Scientist: The target is a DUF956 family protein from Atopobiaceae: MIAPRTSRALNAQTELTTRGNLLQGPLPRPGTWELGETGIDFVPEDPARGRTQVRWEDVDEVRCDIVREHVRSLTVETVTGERAVMIAADSLGVLRTIAAHVGRDRLVDVNAAG

The starting antibody Fv is: VH: QVQLQESGPGLVKPSETLSLTCTVSGFSDILYSWHWVRQAPGKGLEWLGVIFLAGITFYNTPFTSRLTISVDTSKNQFSLKLSSVTAADTAVYYCARFYSDSFDHWGQGTLVTVSS VL: EIVLTQSPDFQSVTPKEKVTITCRASQSVSSYLHWYQQKPDQSPKLLIKHASTLESGIPSRFSGSGSGTDFTLTINSLEAEDAATYYCQQSYSDPVTFGQGTKLEIK

Co-folded model of the target and the binder:
């Protein structure tokens, strides 16, 4: 689980903005996913909760739950073993943006092997 | 304004499966999550579990072996199945929407009695 | 799991009085504490979010305060329609939990 940080935007240039949830258990954290040149930045709807941020260089693996070409969720795992579960309104845009930065070999379709 | 309505049998025999459906006015926003909460007669609120439109579920620990929550977005419904019921499962069952830390909309509730 | 303990369990009250209900968390929940009203034979209704933010359409006689472990719901000048059971709920830590409830009855 990636600990939230207060305050500062991760990206100077945002490439994709979409609404969504950060999941760390049954209690969802609503907000906005901002993906850009530096990484993934979750901006919580309640700013008192702080941002959750992952730099592209820290991404180890992204598990993609894809059903009938619909991306239901993305689980980002860092090189230190921390995880963030992403639910996003523009889930295909998020997937494409992640792939462009970390490469397709870091993406795993969790349903592809059956 | 979202509306939620529970439906299902009001009487279930012991050892059988309790099955309820919540019909919602629409699943338009992925920021919401969809919950089942129950209330035994004269008792407080007990959270059962949640489903997200992505299909992800979480169940309260005492129910993990007996509870299944599912969603059918084409019908604007999410459902609860609770297996192997006993008299202790007699309660009013509510479906509810969760947004931004709280349950902002609730169904009217439906009483399910477990009796032989 | 965070246990929320409300006080009192039950209170018999007179209209126009000020009523105070407390909720104590077993560990800090910051300001992630919310209040619900449940009238007899009705579903719960959200009153207050994040300790002190009054929901739209809720009368101004309701107010909330507190942070950390100790929270208060206050009803200034109680109305007869306020006879209900009141619940606190936390959303700081999984799983979401409710207090045991406080029942208010009119004398």

Colleague: All structures and outcomes here are computed predictions, not measurements, and real binding may differ.

Scientist: The first round is H:F98Y, with H: and L: marking the sequentially numbered heavy and light chains, and target residues left unprefixed. The phenylalanine rests against L27 and P28. What does a tyrosine do?

Colleague: The predicted effect is negative, so the starting design remains our reference, the best so far. The variant has no reliable pose, but the added hydroxyl may be unwelcome beside two nonpolar side chains.

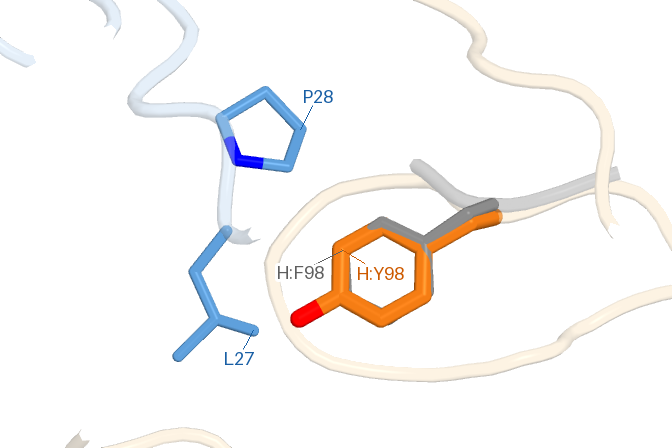
H:F98Y is shown near L27 and P28, with the old side chain in gray, the new one in orange and target residues in blue. Each close-up shows one of several predicted models, with close polar atoms joined by dashes; the text goes by what most predictions agree on, which may be fewer bonds.

Scientist: What about H:F52M+H:D101R? H:F52 lies against L23, P28 and I87, while H:D101 forms salt bridges with R29 and R49, close to the like charge of D46.

Colleague: Together they have a strongly negative predicted effect, and the complex cannot be modelled with confidence. Arginine would plausibly repel R29 and R49, and methionine lacks the ring's flat surface, but this round cannot divide the blame.

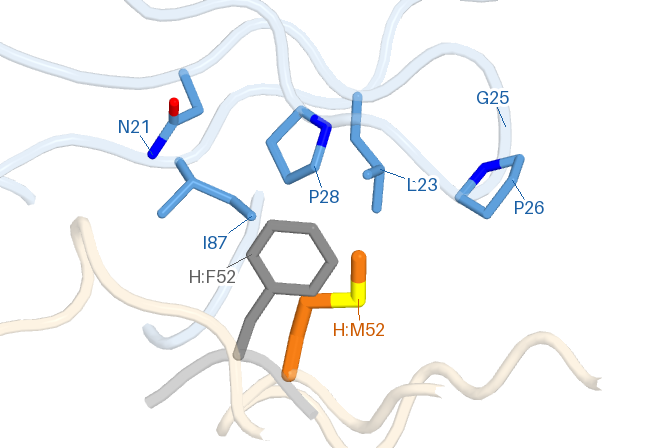
H:F52M is shown with target residues including L23, P28 and I87.

Scientist: H:S33 only grazes P28. How does H:S33D fare?

Colleague: Its predicted effect is very negative. With no trustworthy pose, I can only infer that a charge so near the proline would lose water without gaining a partner.

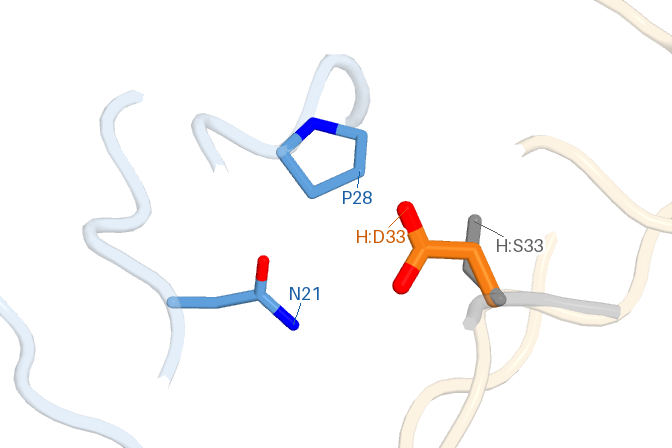
H:S33D is laid onto the reference pose beside N21 and P28.

Scientist: H:F58Q replaces a ring that covers the target loop at G25 and P26. What happens?

Colleague: A large negative effect is predicted, and the antibody's placement becomes uncertain. Aromatic rings stack well on proline, which a flexible, polar glutamine probably cannot imitate.

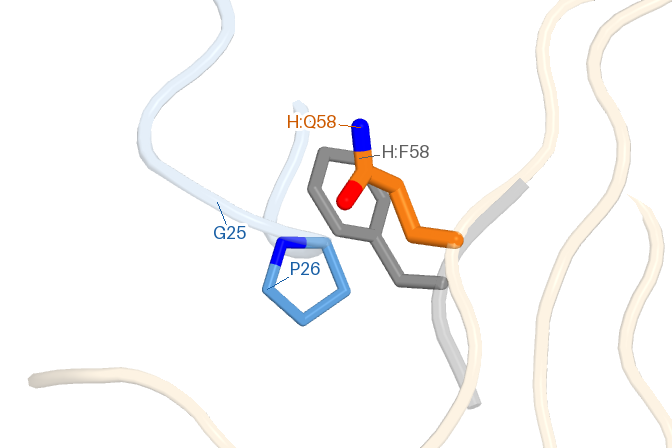
H:F58Q appears next to G25 and P26.

Scientist: And H:I30W? The isoleucine contacts I87, A88 and A89, and its backbone hydrogen-bonds to N21.

Colleague: That comes out negative in the prediction. No dependable pose emerges, though tryptophan may be too bulky for this patch.

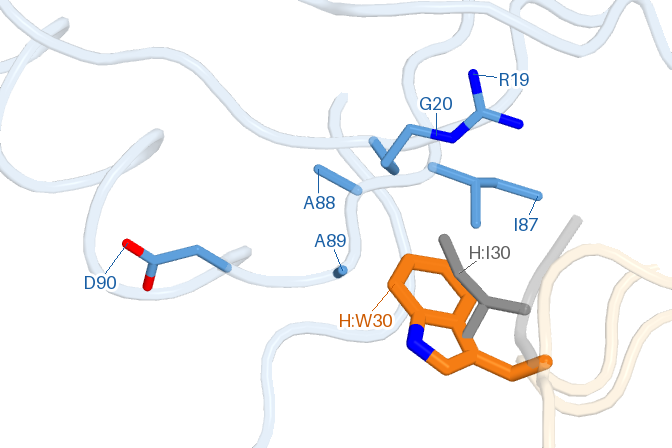
H:I30W is shown with target residues including I87, A88 and A89.

Scientist: On the light chain, L:V96 touches L27. What does L:V96L do?

Colleague: The predicted effect is positive, and this variant becomes the reference. Leucine still meets L27, and its longer reach may give a snugger hydrophobic fit. The contacts alone don't explain the gain, since H:F98 loses L27, and L:D94 loses both its contact with G25 and its hydrogen bond to the L27 backbone.

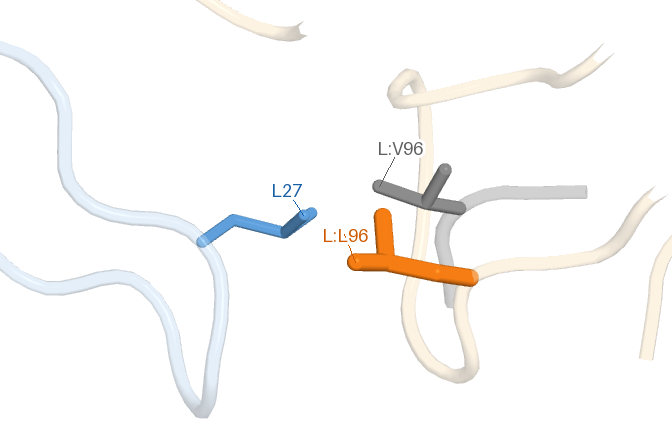
L:V96L is shown beside L27.

Scientist: How about H:F58L, at the ring lying over G25 and P26?

Colleague: Against the new reference, the predicted effect is strongly negative. There is no reliable pose to inspect. Since leucine and glutamine both fare badly, this spot seems to need the flat aromatic face as well as hydrophobicity.

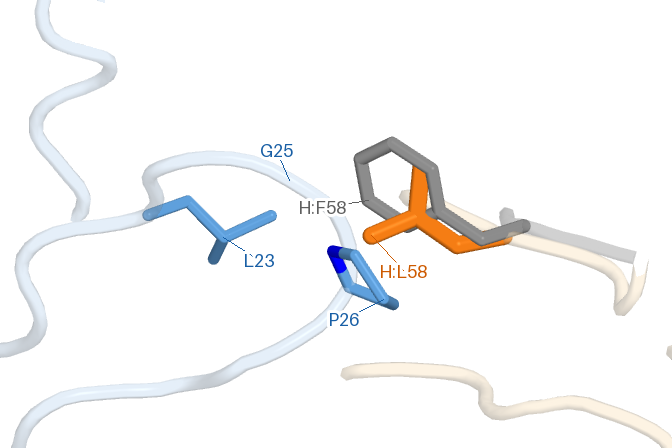
H:F58L appears with L23, G25 and P26.

Scientist: Take H:I30V+H:A54I. H:I30 now touches I87 and A89, while H:A54 sits against R72 and hydrogen-bonds to it through its own backbone.

Colleague: For the pair, the prediction is a large negative effect, with the pose left in doubt. Valine may fall short of its partners, or isoleucine may crowd R72. Neither replacement is tested alone.

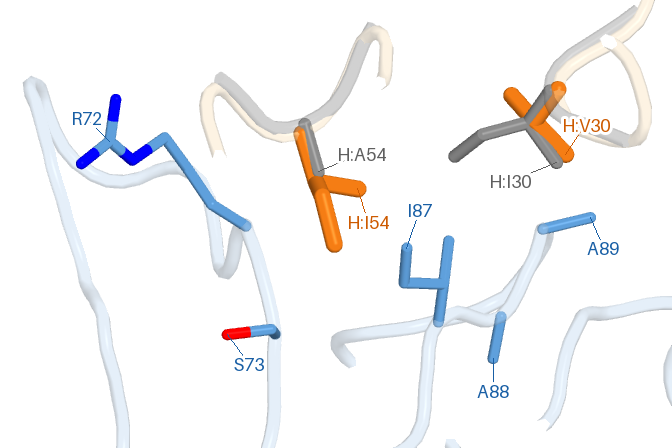
H:I30V+H:A54I is laid onto the reference pose near R72, S73, I87, A88 and A89.

Scientist: H:Y99 makes a hydrogen bond to E45. What follows from H:Y99E?

Colleague: A markedly negative predicted effect. The arrangement of the complex is unclear, but putting a carboxylate where a donor faced E45 likely turns attraction into repulsion.

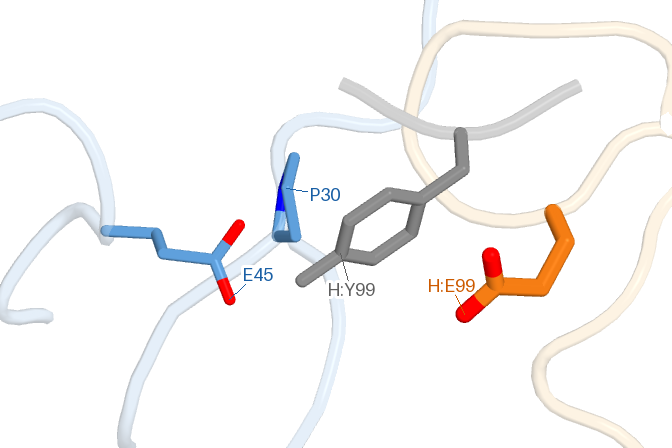
H:Y99E is shown with P30 and E45.

Scientist: What of H:A54S+L:D94G? The alanine has its packing and hydrogen bond with R72, and the aspartate leans on P26.

Colleague: The predicted effect is strongly positive, and both replacements enter the reference. H:S54 stays against R72 and hydrogen-bonds to that residue's backbone, while L:G94 just brushes P26 and L27. Elsewhere, H:L31 and H:Y99 gain contact with P30, and H:F58 with L23. Serine may supply a small polar partner, and glycine may remove an awkward charge beside a nonpolar loop, but the credit belongs to the pair.

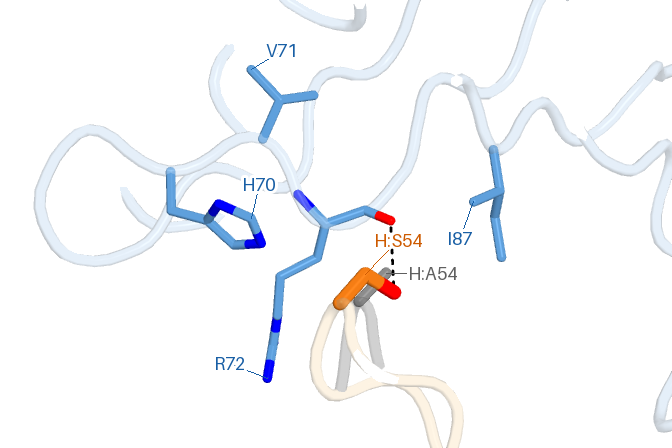
H:A54S appears among H70, V71, R72 and I87.

Scientist: L:S93 makes only glancing contact with L27. What does L:S93R change?

Colleague: The predicted effect is essentially neutral, so the reference keeps serine. Arginine also does little more than skim L27, which may be why it is tolerated. The salt bridge from H:D101 to R49 disappears, with no evident net cost.

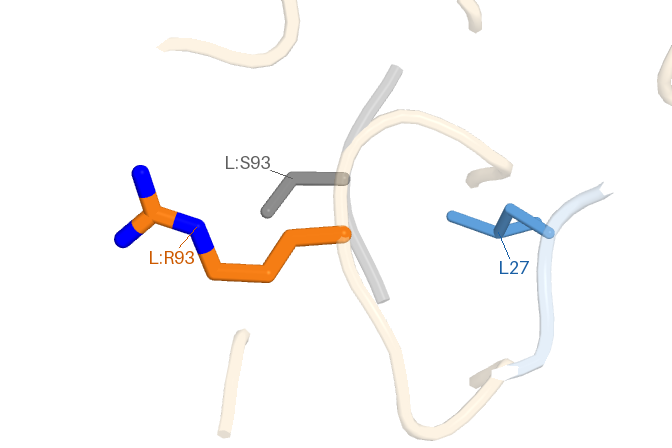
L:S93R is shown near L27.

Scientist: In H:V50L+H:L53H, the valine presses on P26, and the original leucine has no consistent target contact. How does that round go?

Colleague: It has a large negative predicted effect. H:L50 hardly meets P26 or P28, and H:H53 finds no stable partner. The L:S91 backbone gains a hydrogen bond to R49, but H:S54 loses its bond to the R72 backbone. Either replacement might shift this heavy-chain loop out of position.

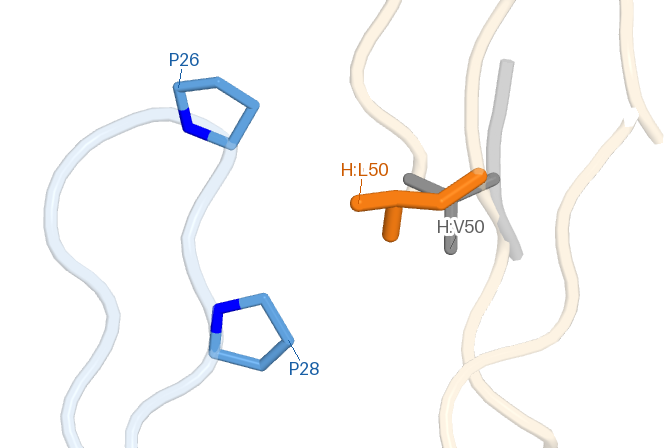
H:V50L is shown with P26 and P28.

Scientist: H:D29 forms a salt bridge with R19. What is expected for H:D29W?

Colleague: A strongly negative effect. Tryptophan only grazes R19, H:L31 and H:Y99 both lose P30, and H:Y99 loses its hydrogen bond to E45. The charge pair may hold this edge of the interface in place, or the bulky ring may displace its neighbours.

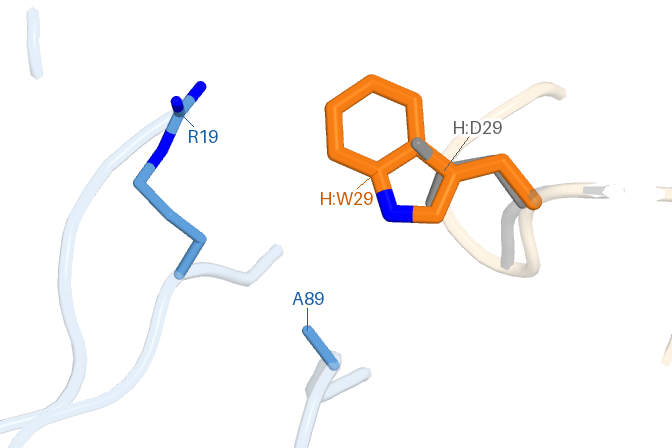
H:D29W appears near R19 and A89, with the reference binder laid onto the variant's pose.

Scientist: And H:F52R, where the ring contacts L23, P28 and I87?

Colleague: The predicted effect is heavily negative, and no convincing pose results. A charged side chain probably suits this hydrophobic patch poorly. That fits the earlier methionine result, and here the loss traces to this position alone.

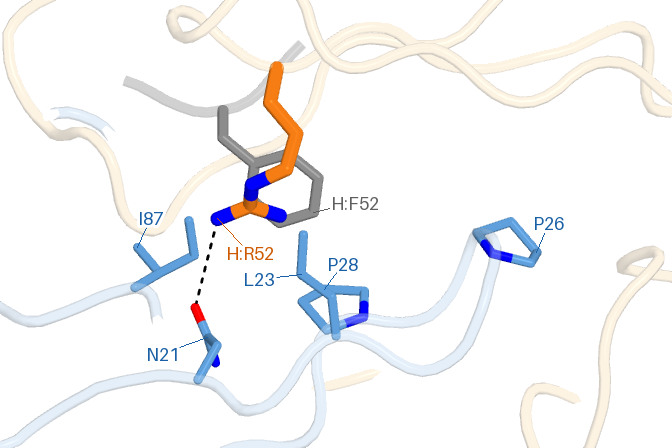
H:F52R is shown with N21, L23, P26, P28 and I87.

Scientist: In the reference, H:I56 lies against R72 and S73. What does H:I56V do?

Colleague: Its predicted effect is positive, so valine is carried forward. It keeps R72 and touches I87 in place of S73. The shorter branched side chain may settle more easily toward that nonpolar neighbour.

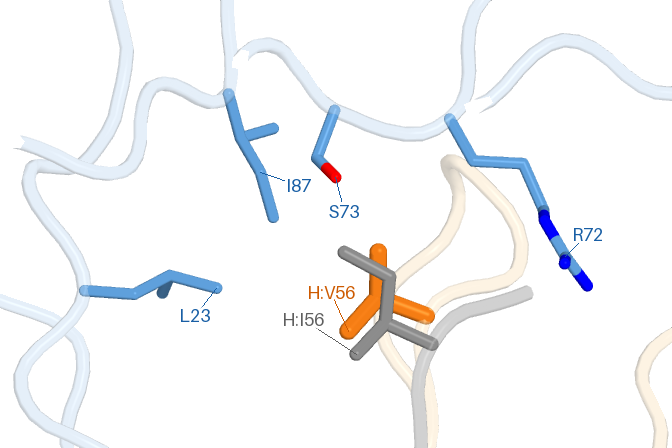
H:I56V appears with L23, R72, S73 and I87.

Scientist: Consider H:L31D+H:F58E. H:L31 contacts R19, G20 and P30, with a hydrogen bond from its backbone to N21, and H:F58 covers L23, G25 and P26.

Colleague: The combined predicted effect is very negative. H:D31 forms a salt bridge with R19 but gives up the leucine's packing and the bond to N21. H:E58 keeps G25 and P26 while losing L23. The new charge pair apparently cannot repay the lost nonpolar contact, though each replacement's share is unknown.

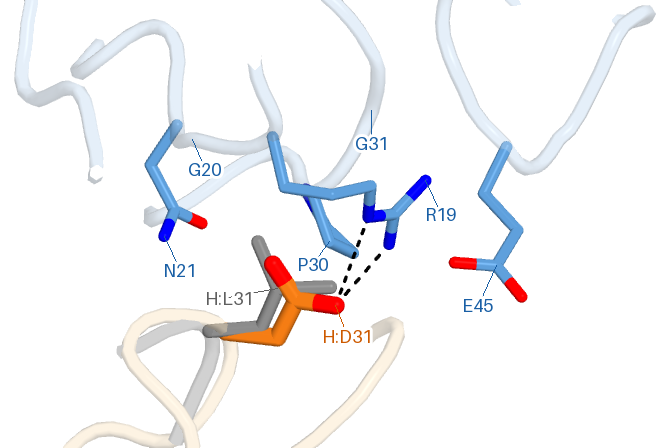
H:L31D is shown with target residues including R19, G20, N21 and P30.

Scientist: Which design ranks highest overall?

Colleague: The one carrying H:A54S+H:I56V+L:D94G+L:V96L. Relative to the start, the predicted effect is strongly positive, and the interface is modelled with confidence. Its sequence is: VH: QVQLQESGPGLVKPSETLSLTCTVSGFSDILYSWHWVRQAPGKGLEWLGVIFLSGVTFYNTPFTSRLTISVDTSKNQFSLKLSSVTAADTAVYYCARFYSDSFDHWGQGTLVTVSS VL: EIVLTQSPDFQSVTPKEKVTITCRASQSVSSYLHWYQQKPDQSPKLLIKHASTLESGIPSRFSGSGSGTDFTLTINSLEAEDAATYYCQQSYSGPLTFGQGTKLEIK

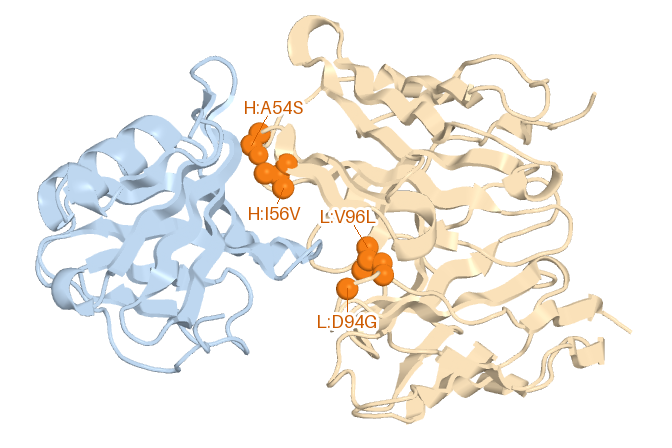
The whole final complex is shown with the target in pale blue, the binder in pale orange and the side chains that differ from the start as orange spheres.

Scientist: So what does this target want from a binder?

Colleague: The predictions favor a nonpolar centre fitted to the stretch from L23 to P28 and to I87. That means phenylalanines at H:F52, H:F58 and H:F98, with H:W47 and H:V50 against P26 and L:L96 against L27. Aliphatic side chains at H:I30, H:L31 and H:V56 extend the packing, and size matters in both directions: leucine outranks valine at L:96, while valine outranks isoleucine at H:56.

Around that centre, they favor matched polar partners: acidic H:D29 facing R19, acidic H:D101 facing R29 and R49, and H:Y99 hydrogen-bonding to E45. Small, polar H:S54, which bonds with H70 and R72 in the final model, is favored together with L:G94.

They argue against putting charge in or beside the hydrophobic centre, giving up its aromatic rings or adding a hydroxyl to H:F98. They also disfavor an acid facing E45 and tryptophan at H:29 or H:30.